Substitutions in a nanobody against a DUF4258 domain protein

The target was a DUF4258 domain-containing protein from Eubacteriales, possibly a single domain of the full protein. Its site was mostly helical, with some strand and loop residues, and the binder was a 123-residue nanobody.

Target sequence: MNELTLEQIISLATNTANIVMSAHANKQCLKREINAEDILETLLKGSIIEQYPTDFPFPSCLMLGFTSKHKPMHVCCAIGDNKLWIITAYYPTEEKWESDYKTRKAVKNNDLFIL

Starting nanobody: EVQLLESGGGEVQPGGSLRLSCAASGFTFSSYYMSWYRQAPGKQREWVSIILTDGTTKYAESVKGRFTISRDNAKNTLYLQMSSLRAEDTAVYYCARLGTERRGNQIIFYQYWGQGTLVTVKP

Numbering ran sequentially along each chain, without an antibody scheme. Every structure and effect reported here came from computational prediction, and none was measured.

At the start, the binder's framework residues Tyr37 and Trp47 lay against target Thr14. CDR1 and CDR2 covered the stretch from target Leu40 to Lys45, while CDR3 reached across target Ile19, Met21, Asn26 and Leu30. Each candidate was one substitution in the best design so far.

The first candidate changed CDR3 Gln106 to Pro. The glutamine had only grazed target Asn26 and Leu30. The substitution left the binder's predicted hold looser than that of the starting design, and it was dropped. No reliable pose emerged, so contacts could not explain the loss, although proline may have restricted the loop's backbone unfavorably.

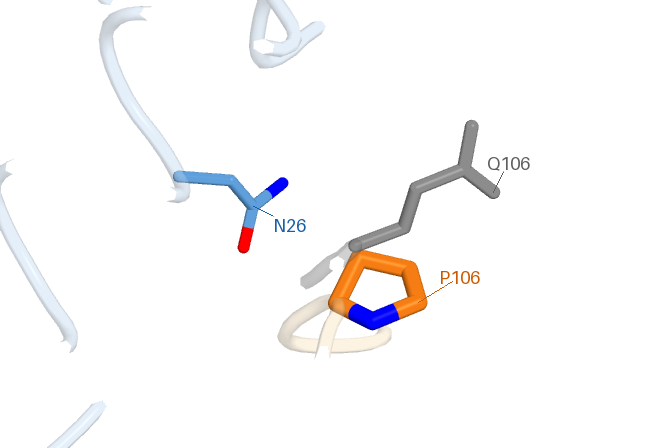
Binder Gln106 to Pro beside target Asn26, with the old side chain in gray, the new one in orange and the target in blue. In every panel, a dashed line is a polar contact in that particular model; the discussion ignores those that don't recur across predictions.

CDR3 Leu98, in faint contact with target Ala13 and Leu40, was changed to Tyr. The predicted outcome was a loss of affinity, so the starting design stood. This complex could not be modelled with confidence either. One possibility was that the ring needed more room than the position offered.

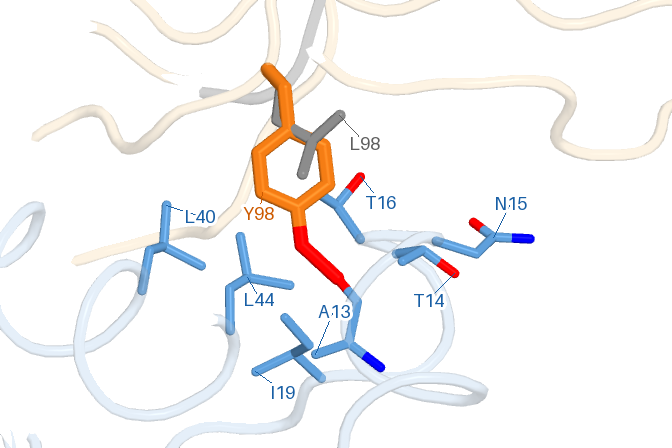
Binder Leu98 to Tyr among target residues including Ala13, Thr14, Thr16 and Leu40.

Next came Thr100 to Tyr in CDR3, where the threonine had rested on target Ala36. Modelling suggested that the binder gained affinity, and this became the best design so far. The tyrosine lay against both target Ala36 and Glu37, probably covering helix surface beyond the threonine's reach. Binder Gly99 gained a backbone hydrogen bond to target Thr16, and binder Leu98 and Gln106 settled against target Thr16 and Asn26, respectively. Binder Tyr33, Arg102 and Phe109 lost their respective packing with target Glu41, Leu30 and Ile39.

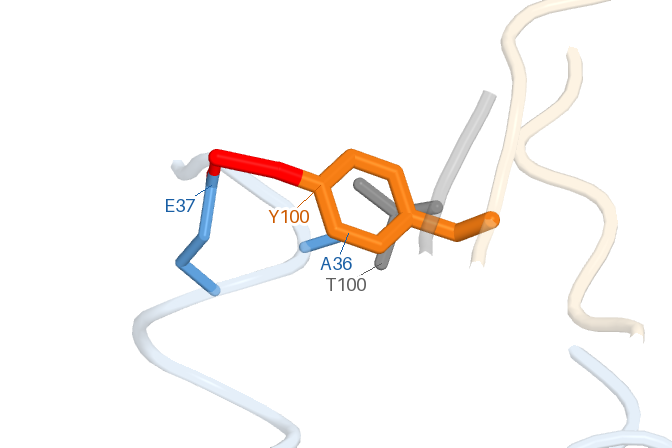
Binder Thr100 to Tyr with target Ala36 and Glu37.

In CDR2, Thr53 had no lasting contact with the target and was changed to Lys. Against the best design so far, the variant was predicted to bind more tightly, and it was carried forward. The lysine formed a salt bridge with target Glu37, suggesting that a long, positive side chain suited this acidic patch. Binder Tyr33 also gained a hydrogen bond to target Glu41, and binder Tyr100 now reached target Leu40.

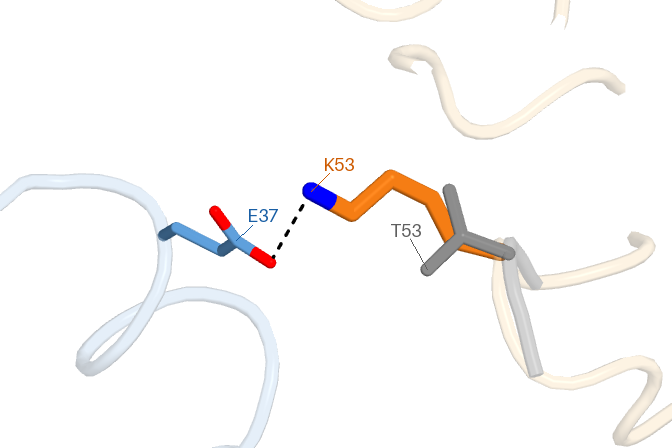
Binder Thr53 to Lys with target Glu37.

Gly104 to Ala altered a CDR3 residue that made no steady contact. With this substitution, the binder was expected to bind far less avidly, and glycine was retained. The alanine also stayed clear of the target, and a new contact between binder Ile107 and target Cys29 did not explain the loss. The loop may have needed a backbone turn that glycine adopts more easily.

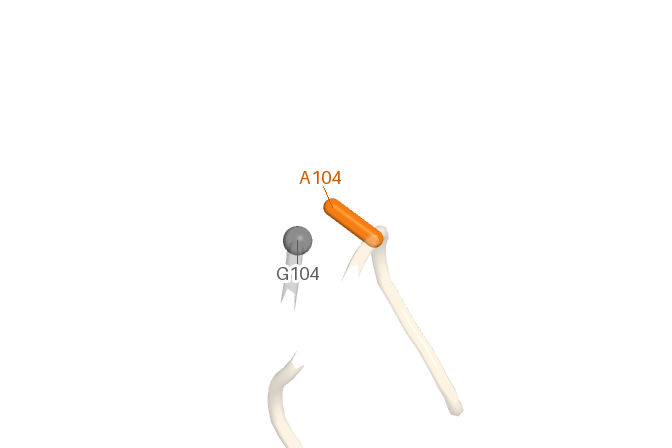
Binder Gly104 to Ala, with no target residue near enough to be drawn.

CDR3 Leu98, by now packed against target Thr14 and Thr16, was changed to Ala. Predicted recognition of the target improved, and Ala98 joined Tyr100 and Lys53 in the best design so far. The alanine kept only the contact with target Thr16. Taken with the tyrosine result at this position, that suggested a cramped spot where a small side chain let the loop sit more comfortably.

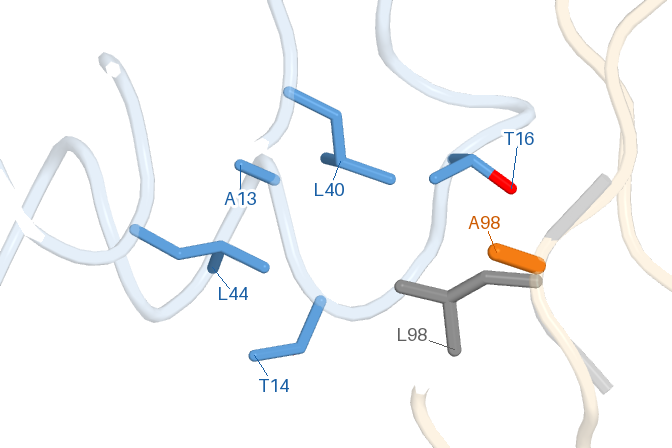
Binder Leu98 to Ala with target Ala13, Thr14, Thr16, Leu40 and Leu44.

Arg102 to Asn replaced a CDR3 side chain that merely brushed target Leu30 and Ile34. It left the computed hold about as it was and was not adopted. The asparagine packed against target Asn35 and hydrogen bonded to target Glu37 and the Ala36 backbone. Binder Ile107 and Phe109 picked up target Cys29 and Ile39, while binder Asn105 and Gln106 let go of target Leu30 and Asn26. These gains and losses may have cancelled.

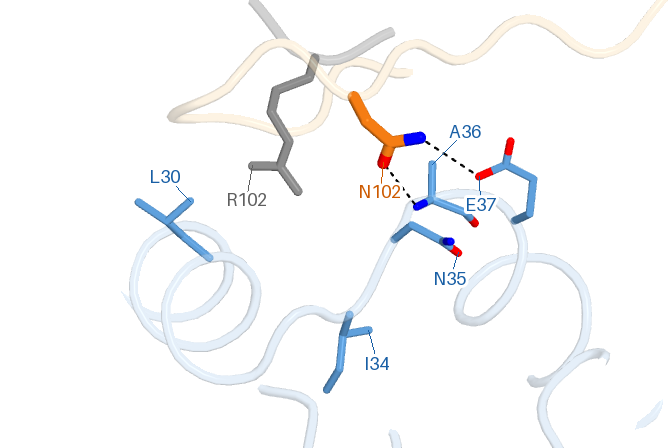
Binder Arg102 to Asn with target Leu30, Ile34, Asn35, Ala36 and Glu37.

CDR2 Asp54, which formed a salt bridge with target Lys45, was changed to Pro. The prediction was essentially no change in affinity, and aspartate stayed. Proline made no stable contact, so the salt bridge apparently contributed little, or proline compensated by stiffening the loop.

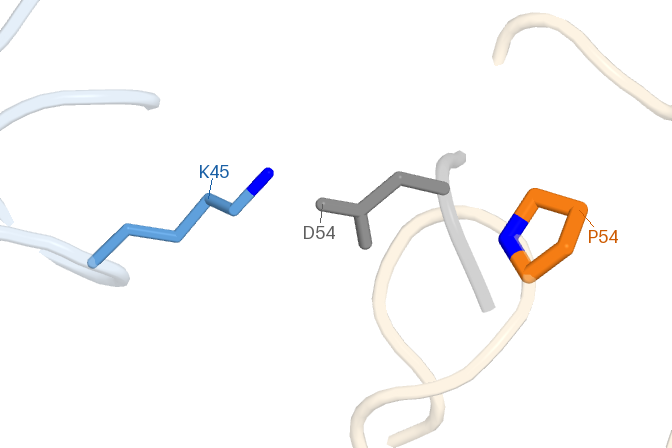
Binder Asp54 to Pro with target Lys45.

The next candidate was Tyr100 to Ser, at the CDR3 position whose ring covered target Ala36, Glu37 and Leu40. Modelling suggested that the binder lost affinity, and the substitution was set aside. Serine scarcely reached target Ala36, and the missing coverage of the helix was the likely cause.

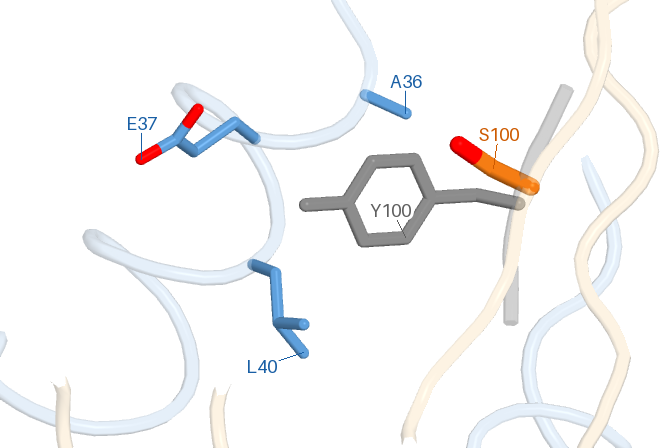
Binder Tyr100 to Ser with target Ala36, Glu37 and Leu40.

CDR3 Gln111 was changed to Glu. The glutamine had hydrogen bonded to the backbone of target Thr14 and Thr16 and to the Thr16 side chain, while resting on target Asn15. The variant was predicted to bind more weakly than the best design so far and was discarded. Glutamate preserved these contacts except the bond to the Thr14 backbone. This probably reflected the ability of an amide to donate a hydrogen bond to a backbone carbonyl, which a carboxylate lacks.

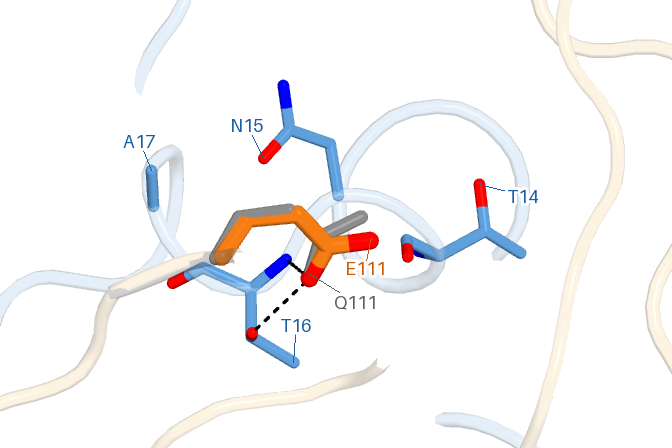
Binder Gln111 to Glu with target Thr14, Asn15, Thr16 and Ala17.

CDR3 Arg102, still just skimming target Leu30 and Ile34, was changed to Leu. The binder was expected to bind about as avidly as before, and arginine remained. Leucine found no persistent contact, so there seemed to be little for a hydrophobic side chain to gain here.

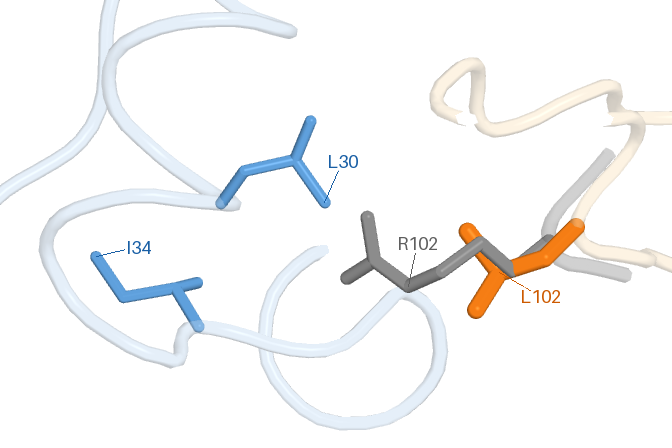
Binder Arg102 to Leu with target Leu30 and Ile34.

Tyr100 to Val exchanged the CDR3 ring lying on target Ala36, Glu37 and Leu40 for a branched aliphatic group. Predicted recognition was far poorer than in the best design so far, which was kept. Valine touched target Ala36 and Glu37 but not Leu40. Hydrogen bonds from binder Tyr37 to target Thr14 and from binder Gly99 to target Thr16 disappeared, as did the packing of binder Phe109 on target Ala36, although binder Gln111 gained a bond to target Asn15. Branching next to the backbone may have shifted the loop.

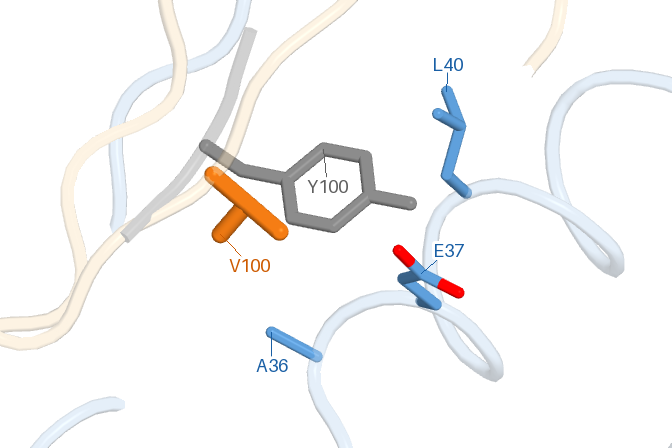
Binder Tyr100 to Val with target Ala36, Glu37 and Leu40.

Tyr100 to Thr put the starting residue back in place of that same ring. It left the modelled hold far looser, and tyrosine was retained. Threonine contacted target Ala36 and Leu40 but not Glu37. Binder Gly99 and Phe109 lost the same contacts as with valine, and binder Tyr33 lost its bond to target Glu41. Since both beta-branched residues fared worse than the smaller serine, shape probably mattered as well as coverage.

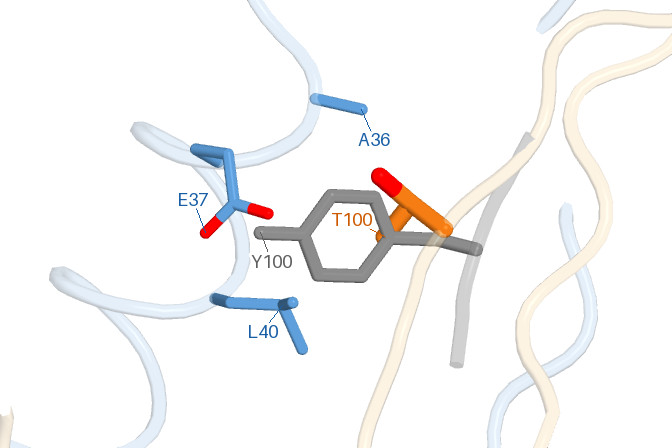
Binder Tyr100 to Thr with target Ala36, Glu37 and Leu40.

CDR3 Phe109, seated against target Thr16, Ile19, Met21 and Ala36, was changed to Leu. The predicted outcome was lower affinity, and the candidate was dropped. Leucine held the other contacts but no longer reached target Ala36, while binder Ile107 gained one with target Cys29. The broader aromatic ring likely filled this largely hydrophobic patch better.

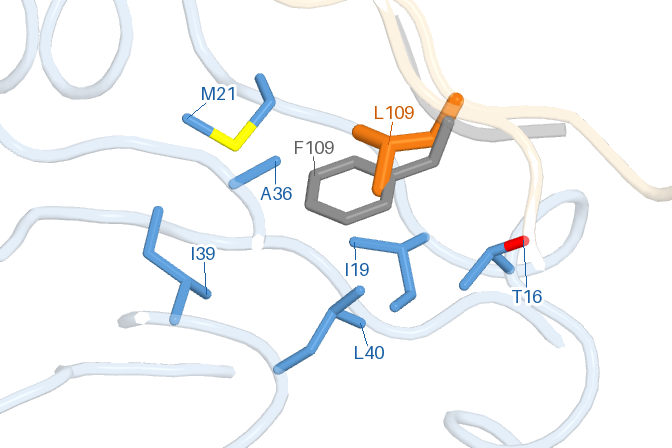
Binder Phe109 to Leu with target Thr16, Ile19, Met21, Ala36, Ile39 and Leu40.

Arg102 to Ser returned to the CDR3 position at the fringe of target Leu30 and Ile34. Modelling suggested that the binder roughly retained its affinity, and the best design so far was unchanged. Serine made no steady contact. With asparagine, leucine and serine all comparable to arginine, this side chain appeared to matter little.

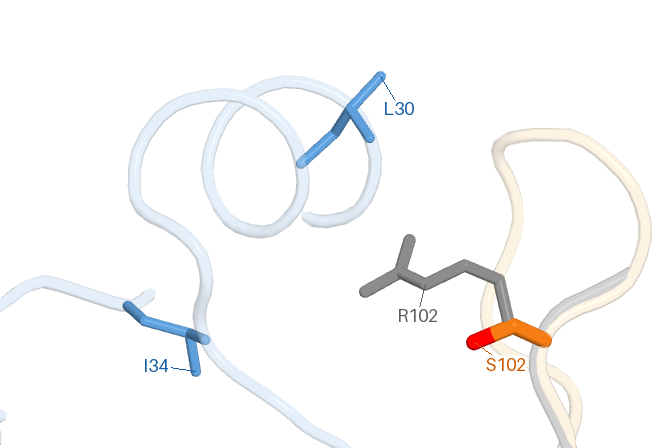
Binder Arg102 to Ser with target Leu30 and Ile34.

In CDR2, Leu52 was changed to Tyr. At this stage the leucine leaned only on target Lys45. The variant was predicted to bind more tightly and became the best design so far. Tyrosine packed against target Leu44 and Lys45 and hydrogen bonded to the Leu44 backbone, so a ring tipped with a hydroxyl seemed to suit this part of the helix. Binder Lys53 also added a salt bridge to target Glu41, and binder Phe109 regained target Ile39.

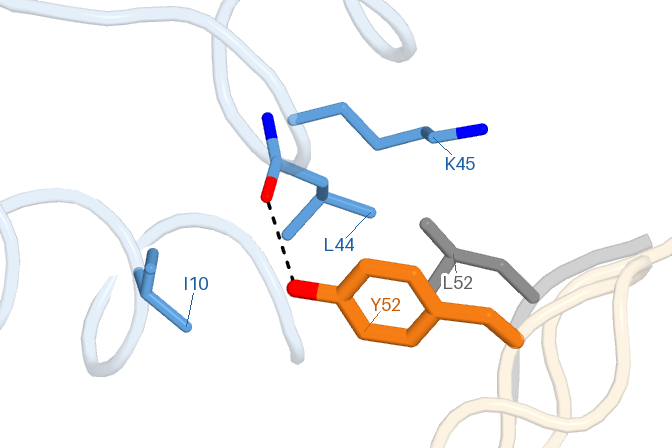
Binder Leu52 to Tyr with target Ile10, Leu44 and Lys45.

Tyr100 to Val was then tried in the binder carrying Tyr52, where the CDR3 ring still spanned target Ala36, Glu37 and Leu40. The binder was expected to bind far less avidly, and the substitution was rejected. Valine again missed target Leu40, and binder Phe109 again lost target Ala36, while binder Ile107 gained target Cys29. The hydrogen bonds lost with the earlier valine were not lost here, which pointed to disturbed packing as the more consistent explanation.

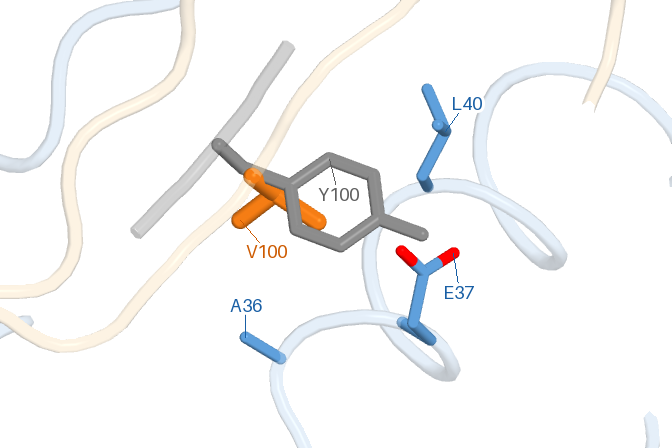
Binder Tyr100 to Val, drawn with target Ala36, Glu37 and Leu40.

The best design overall combined Leu52 to Tyr, Thr53 to Lys, Leu98 to Ala and Thr100 to Tyr. It was predicted to bind far better than the starting nanobody, and its interface was modelled with confidence.

Final nanobody: EVQLLESGGGEVQPGGSLRLSCAASGFTFSSYYMSWYRQAPGKQREWVSIIYKDGTTKYAESVKGRFTISRDNAKNTLYLQMSSLRAEDTAVYYCARAGYERRGNQIIFYQYWGQGTLVTVKP

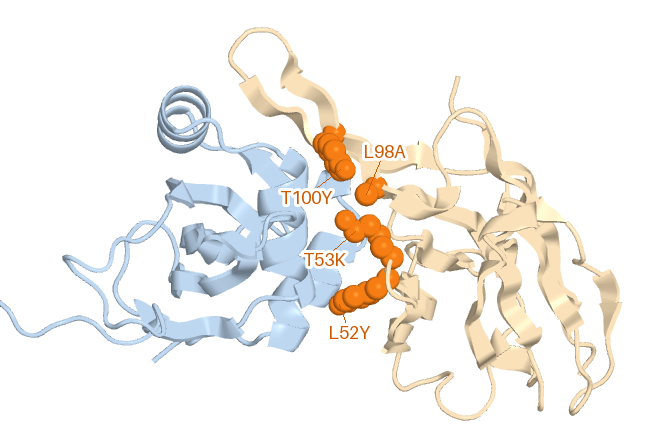
The whole final complex, with the target in pale blue, the binder in pale orange and the side chains that differ from the start as orange spheres.

The predictions favored aromatic side chains at three binder positions: Tyr100 across target Ala36, Glu37 and Leu40, Phe109 on the hydrophobic patch around target Ile19 and Met21, and Tyr52 against target Leu44 and Lys45. They also favored a positive Lys53 facing target Glu37 and Glu41. Along target Thr14 to Thr16, they preferred a small Ala98 and a hydrogen bond donor at binder position 111, supplied by glutamine. Binder Tyr33, Tyr37, Trp47, Ile50 and Ile107 also lined the interface, but were never varied.

The predictions disfavored serine and especially valine or threonine at binder position 100, along with tyrosine at 98, leucine at 109 and glutamate at 111. They also argued against alanine in place of Gly104 and proline at 106, possibly because CDR3 needed backbone freedom there. Binder positions 54 and 102 tolerated the substitutions tried, with no clear change in predicted affinity.